# A nanobody against a bacterial cupin domain

How can a binder cover a surface that is both charged and greasy? This site on a bacterial cupin domain-containing protein mixes aspartates and glutamates, which are costly to remove from water, with hydrophobic side chains spread over strands and loops.

Target sequence: MIHFFKEALEKLDGDRIYRLTAELKERIGMREQNDLLEIMEYTKEGYSPVIDFGTWRVAILNYCEELEPRNIHKFQKHEETDEIFVLLKGECILYVAEGTDTVGTIYSQSMEKNKLYNVKKSTWHSHTLSRDTMVLIVENRDTDLSNSPEIELTEEQRRFLAAAVVQRTKNDY

Starting nanobody (VHH) sequence: DVQLQESGGGLVQAGGSLRLSCAASGSIFLSYNLGWWRQAPGKEREFVARIDWRGRTKLADSVKGRFTISIDSAENTLALQMNRLKPEDTAVYYCFAQRFWSYWGQGTQVTVSS

Backbone model:
Amino acid sequence: MIHFFKEALEKLDGDRIYRLTAELKERIGMREQNDLLEIMEYTKEGYSPVIDFGTWRVAILNYCEELEPRNIHKFQKHEETDEIFVLLKGECILYVAEGTDTVGTIYSQSMEKNKLYNVKKSTWHSHTLSRDTMVLIVENRDTDLSNSPEIELTEEQRRFLAAAVVQRTKNDY
Amino acid sequence: DVQLQESGGGLVQAGGSLRLSCAASGSIFLSYNLGWWRQAPGKEREFVARIDWRGRTKLADSVKGRFTISIDSAENTLALQMNRLKPEDTAVYYCFAQRFWSYWGQGTQVTVSS
Repeated sequence: MIHFFKEALEKLDGDRIYRLTAELKERIGMREQNDLLEIMEYTKEGYSPVIDFGTWRVAILNYCEELEPRNIHKFQKHEETDEIFVLLKGECILYVAEGTDTVGTIYSQSMEKNKLYNVKKSTWHSHTLSRDTMVLIVENRDTDLSNSPEIELTEEQRRFLAAAVVQRTKNDY
Repeated sequence: DVQLQESGGGLVQAGGSLRLSCAASGSIFLSYNLGWWRQAPGKEREFVARIDWRGRTKLADSVKGRFTISIDSAENTLALQMNRLKPEDTAVYYCFAQRFWSYWGQGTQVTVSS
């Protein structure tokens, strides 16, 4: 009789009922969906880590003002991780460059959906994003400023980045 | 534009406590990851603590259990509570904010005497 058991349980101390329920769930392996499937999003501007596990991280990079073409003035590199980029929506140009202590030859790559772009560790890079852009990033979980030097670009280098954006716009017609 | 200003540094004896504050222009709680770095004389700047826009925190191993990072949304400030201070905690402490690039404050000196 289910109602009889419910009445008996209601007369028990609340802490004892809580403990009994938790023990029963563990014995039968019952878990809530949130314990089994983590669902995450990041809809704010800029970069944020979203999921960390073991040694890896998945992050989201959304548009922010710093990533406007006219505002790109630095490259960075990650000395302890590759960085995978996946375009989820919008438009993104990746820039990678030769050099160790300086920025040498710069290459530009307009990203396409459904492709993985793996920027190798210790590679100078940056990117520009259109306003509606969302990019998925995979990298080492411990990536931060302590292992990710930045370098200022020269005026000539900034002009190169801007020219690549103009060329893309012309080709979109 | 984000402008950051630290306060609360000073001289303290070992075992003592200090609370650093960072005031920010604009709304720092909606879009920025916030934190503290420090630089001792002759050393490179090192990570101390961060708090993200969801309130998740990370602290450097050297300060875990002694330092606490928090946000005071009413005052629009970032705080670092430093307890059980050691002489090796002596450094200039920098507030930072990051949406993509990092923005830094001017720094505040913390000196821990033995």

All structures and binding outcomes here are computed predictions, not measurements. Numbering runs sequentially along each chain, without an antibody scheme. Substitutions are always in the binder, and each trial builds on and is compared with the reference, the best design so far.

## Contact points across the CDRs

Trial 1, p.Arg56Trp + p.Trp101Gly, ranks far worse than the starting design. In the reference, Arg56 of CDR2 hydrogen-bonds to the backbone of target Pro49, and Trp101 of CDR3 lies against target Glu66, Lys74 and Glu150. The variant has no reliable modelled pose, so the loss cannot be traced to particular contacts.

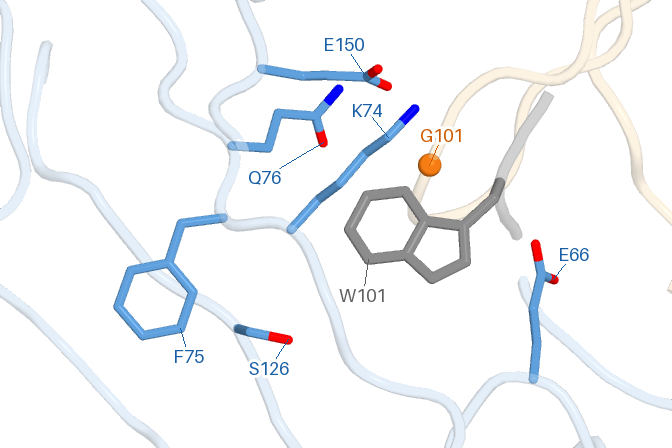
The p.Trp101Gly site near target Glu66, Lys74 and Glu150, with the old side chain gray, the new one orange and target residues blue. Here and below, any dashes link polar atoms that lie close in one sampled model; only those that persist from model to model count as bonds in the text.

Trial 2, p.Tyr32Pro + p.Trp101Gly, ranks about level. Gly101 only grazes target Glu150, but Pro32 in CDR1 settles against target Tyr47 and Pro49, where the tyrosine only brushed Glu66. The pose shifts, bringing binder Trp53 onto target Pro49, Val50 and Ile51. This new packing may offset the missing indole. The reference stays.

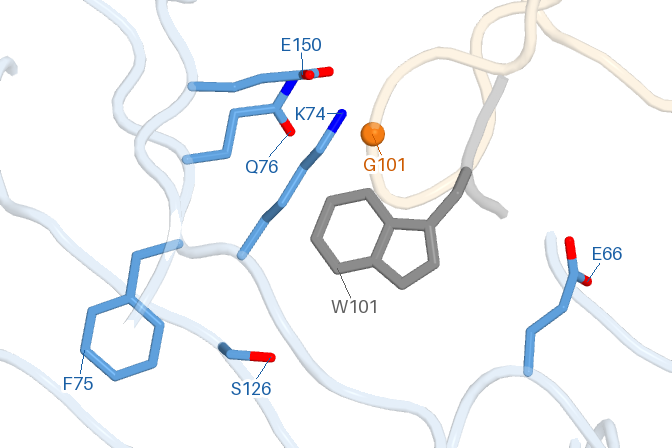
The p.Trp101Gly site with target Glu66, Lys74 and Glu150.

In trial 3, p.Phe96Tyr + p.Gln98Glu ranks better and becomes the reference. Both CDR3 positions had little or no hold on the target. Now Tyr96 rests on target Leu145, while Glu98 lies against Asp144 and Leu145 and hydrogen-bonds to the Leu145 backbone. The binder also moves, placing its Tyr32 on target Tyr47 and Pro49. A closer grip on the Leu145 loop plausibly helps, though neither substitution is tested alone.

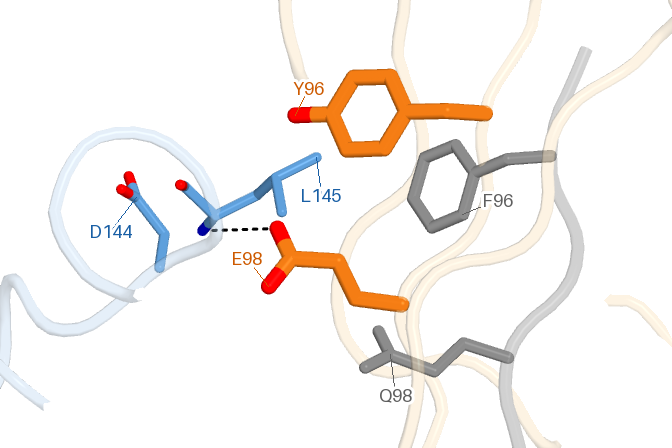
The p.Phe96Tyr + p.Gln98Glu pair with target Asp144 and Leu145.

## Around target Tyr47 and Asp52

Trial 4, p.Trp53Arg + p.Arg54His, ranks worse. In CDR2, Trp53 covers the target strand from Pro49 to Asp52, whereas arginine reaches only Pro49. His54 touches Pro49 and hydrogen-bonds to Asp52, but gives up the arginine's salt bridges to target Glu38 and Asp52. Binder Tyr32 also loses its packing as the pose moves. Reduced hydrophobic cover and weaker charge pairing could both contribute.

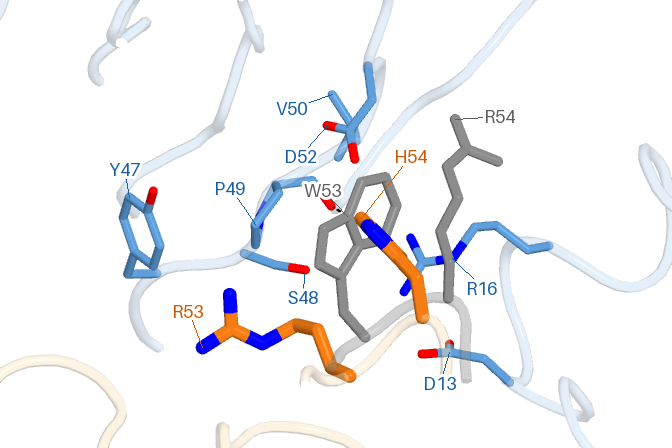
The p.Trp53Arg + p.Arg54His pair with target Pro49, Val50 and Asp52.

With p.Leu30Phe + p.Arg99Lys, trial 5 ranks better, and both substitutions are carried forward. In CDR3, Arg99 only skims target Tyr47 and Glu66; in the shifted pose, Lys99 hydrogen-bonds to target Tyr42 and the Tyr47 backbone. Phe30 in CDR1 has no lasting contact, although the leucine lay against target Lys44 and Glu45. The compact ammonium group of lysine may suit these acceptors, but an indirect effect of Phe30 remains possible.

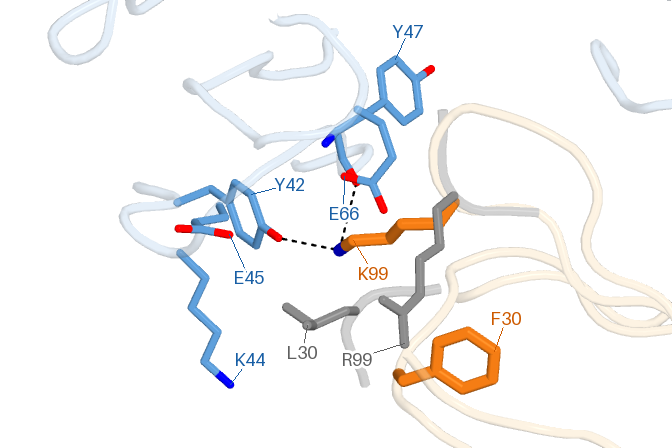
The p.Leu30Phe + p.Arg99Lys pair with target Tyr42, Lys44, Glu45 and Tyr47.

Trial 6 makes p.Arg56Asp + p.Phe100Arg and ranks far worse. Binder Arg56 now forms a salt bridge with target Asp52 and lies against target Arg141 despite their like charge; aspartate pairs with Arg141 instead. Arg100, replacing a loosely engaged phenylalanine, contacts target Tyr47 and His127 and pairs with Glu83. These attractive pairings come with lost packing by binder Tyr32 and, in part, Trp53, which may outweigh them.

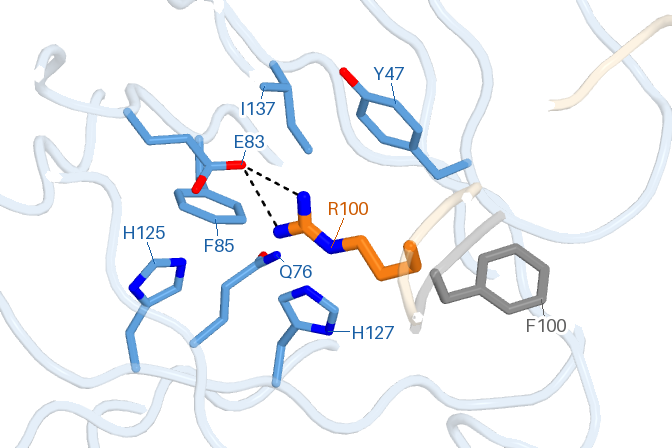
The p.Phe100Arg site with target Tyr47, Glu83 and His127.

## Packing on target Pro49 and Leu145

Trial 7, p.Trp53Lys + p.Tyr96Lys, also ranks far worse. The original rings cover the target's Pro49 strand and Leu145, respectively. Charged lysines are probably poor substitutes on these nonpolar patches, but no dependable pose emerges to show it.

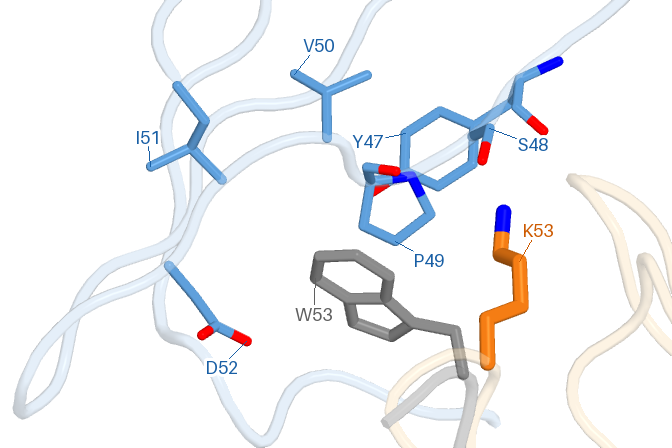
The p.Trp53Lys variant laid onto the reference pose, with target Pro49, Val50, Ile51 and Asp52.

For trial 8, p.Tyr32Trp + p.Tyr96Pro ranks about the same, leaving the reference in place. Trp32 keeps the packing on target Tyr47 and Pro49 and extends to Arg57 and Asp144. Pro96 still meets target Leu145, suggesting that an aromatic ring is not essential there. Losses elsewhere, including the salt bridge from binder Arg50 to target Asp144, may cancel any gain.

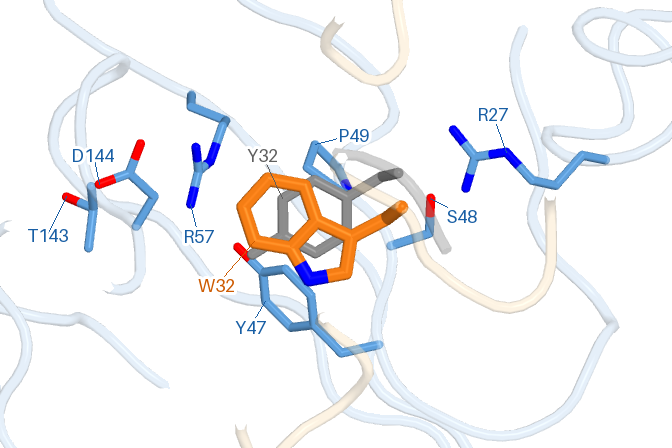
The p.Tyr32Trp site, with the old binder laid onto the new pose, beside target Tyr47, Pro49, Arg57 and Asp144.

## The target's carboxylates

Trial 9, p.Arg56His + p.Tyr103Trp, ranks far worse. Shorter and mostly neutral, His56 loses the salt bridge to target Asp52 and merely brushes Arg141. The pose shifts, and binder Arg54 lets go of Asp52 too. In CDR3, Trp103 leans on target Glu66 without the tyrosine's hydrogen bond. Both carboxylates thus lose polar partners, a likely cost.

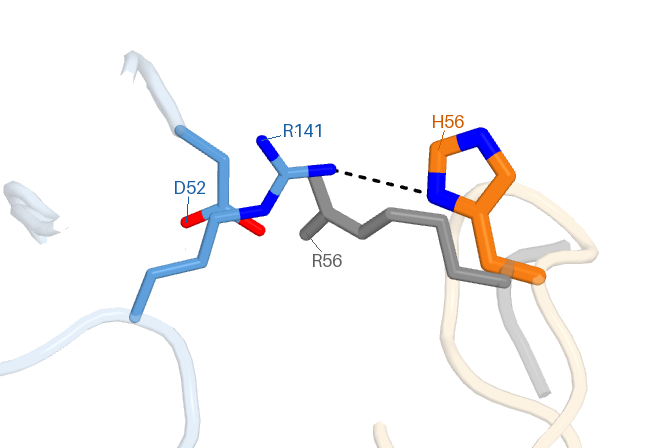
The p.Arg56His site with target Asp52 and Arg141.

The pair p.Arg56Thr + p.Ser102Thr ranks far worse in trial 10. Thr56 makes no sustained contact. In CDR3, Thr102 stays on target Leu145 but loses the serine's side-chain and backbone hydrogen bonds to Glu150, perhaps because its extra methyl group alters the fit. As the binder moves, its Arg54 and Lys58 lose their salt bridges to target Asp52 and Asp144.

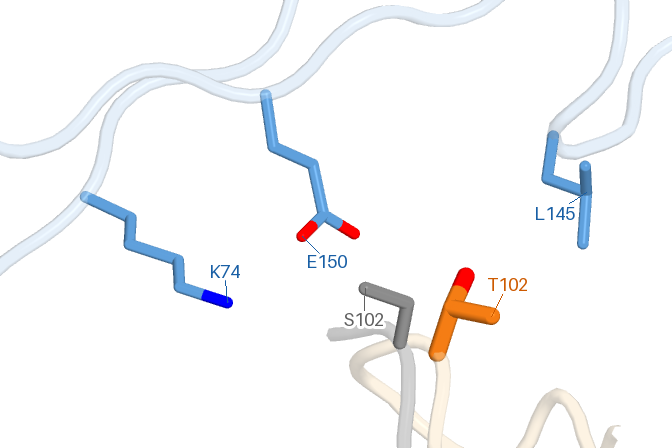
The p.Ser102Thr site with target Lys74, Leu145 and Glu150.

Trial 11, p.Phe100His + p.Tyr103Arg, ranks better and takes over as the reference. His100 rests on target Leu67, where phenylalanine only grazed Tyr47 and Glu150. Arg103 turns the hydrogen bond with target Glu66 into a salt bridge. A positive charge suits that carboxylate, and no losses appear elsewhere, though either substitution could account for the gain.

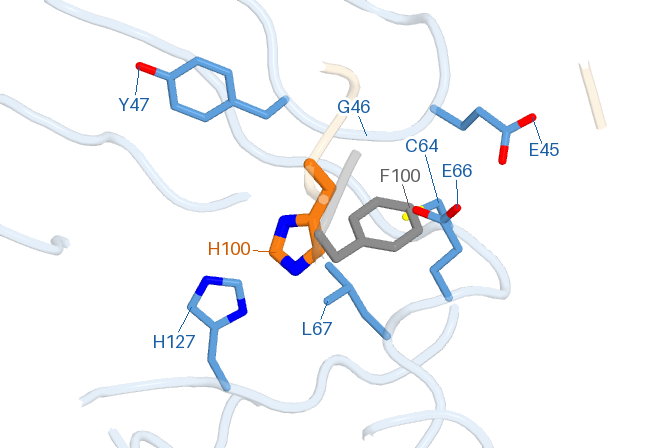
The p.Phe100His site with target Tyr47, Glu66, Leu67 and His127.

In trial 12, p.Arg50Glu + p.Ile51Phe ranks far worse. Reversing the charge at CDR2 position 50 replaces a salt bridge to target Asp144 with repulsion, and binder Phe47 and Lys58 both lose hold of target Ser146. Neither residue at position 51 engages the target steadily, so the charge reversal is the likelier cause, although phenylalanine could disturb the loop internally.

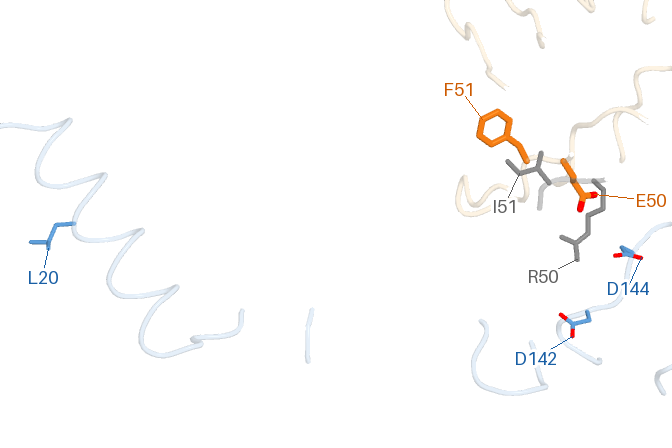
The p.Arg50Glu + p.Ile51Phe pair with target Asp142 and Asp144.

## The Lys74 patch and the Pro49 strand

Trial 13 combines p.Arg56His + p.Trp101Leu and ranks far worse. His56 again gives up the salt bridge to target Asp52. Leu101 meets Glu66 in place of the tryptophan's target partners, Lys74, Phe75 and Glu150, and the shifted pose breaks the bond from binder Lys99 to target Tyr42. The histidine also featured in trial 9, so the leucine's share is uncertain.

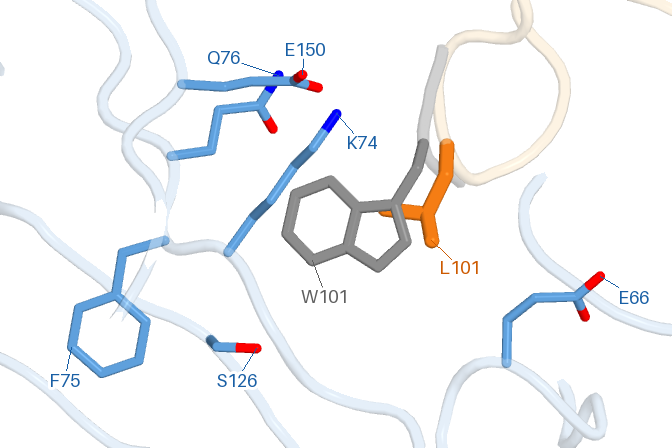
The p.Trp101Leu site with target Glu66, Lys74, Phe75 and Glu150.

Trial 14, p.Ser31Met + p.Trp101Gln, ranks worse. Position 31 in CDR1 has no stable contact before or after. Gln101 leaves the tryptophan's patch and only skims target Glu66 and Asn71, while binder Ser102 loses its Leu145 packing and its backbone bond to Glu150. In this pose, the broad indole appears to help seat its neighbour as well.

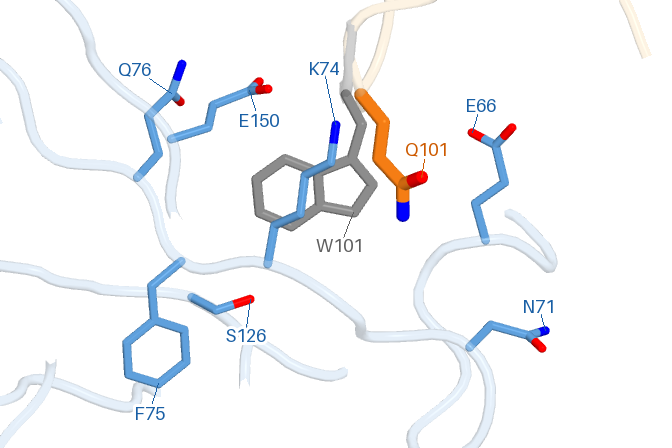
The p.Trp101Gln site with target Glu66, Asn71, Lys74 and Glu150.

With p.Trp53Asn + p.Arg56Tyr, trial 15 ranks worse. Asn53 trades broad cover of the target's Pro49 strand for a hydrogen bond to Ser48, and Tyr56 holds neither Asp52 nor Arg141. Binder Glu98 also slips off the Leu145 loop and sits near the like charge of target Glu150. The new hydrogen bond seems too little to repay these losses.

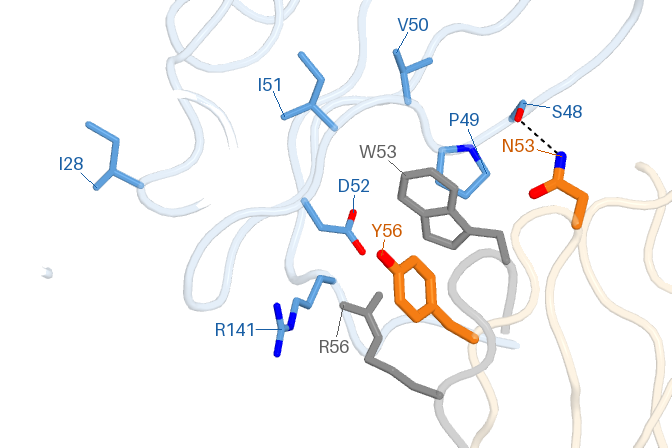
The p.Trp53Asn + p.Arg56Tyr pair with target Ser48, Pro49, Asp52 and Arg141.

## The whole interface

The best design is that of trial 11, carrying p.Leu30Phe + p.Phe96Tyr + p.Gln98Glu + p.Arg99Lys + p.Phe100His + p.Tyr103Arg. It ranks far better than the start, with a confidently predicted interface.

Final sequence: DVQLQESGGGLVQAGGSLRLSCAASGSIFFSYNLGWWRQAPGKEREFVARIDWRGRTKLADSVKGRFTISIDSAENTLALQMNRLKPEDTAVYYCYAEKHWSRWGQGTQVTVSS

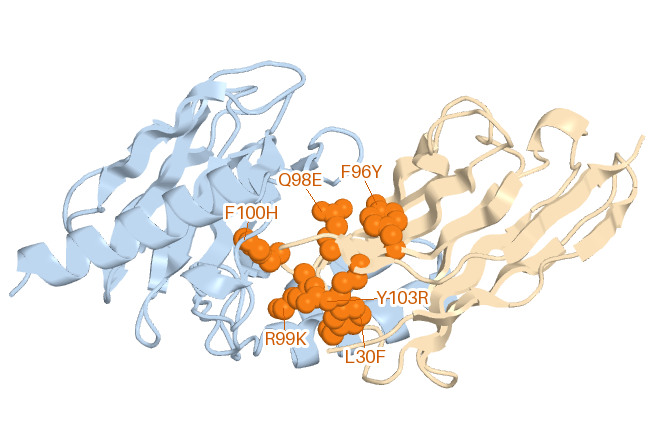
The final complex, with the target pale blue, the binder pale orange and side chains that differ from the start as orange spheres.

The predictions favor positive side chains facing the target's carboxylates: Arg54 and Arg56 at Asp52, Arg50 and Lys58 at Asp144, and Arg103 at Glu66. They also favor broad rings, with binder Trp53 over target Pro49 to Ile51, Tyr32 on Tyr47 and Pro49, and Trp101 on Lys74 and Phe75. Binder Trp37, Tyr96 and Trp104 surround target Leu145. Hydrogen bonds complete the fit, from binder Glu98 to the Leu145 backbone, Lys99 to Tyr42 and nearby backbone, and Ser102 to Glu150.

Binder positions 32 and 96 appear to tolerate other nonpolar rings. The predictions argue against an acid at position 50, a polar or charged replacement for Trp53, and a smaller residue at 101 without compensating packing. Every variant that replaces Arg56 ranks worse, despite that arginine's closeness to target Arg141. Because all substitutions come in pairs, these single-position preferences remain inferences.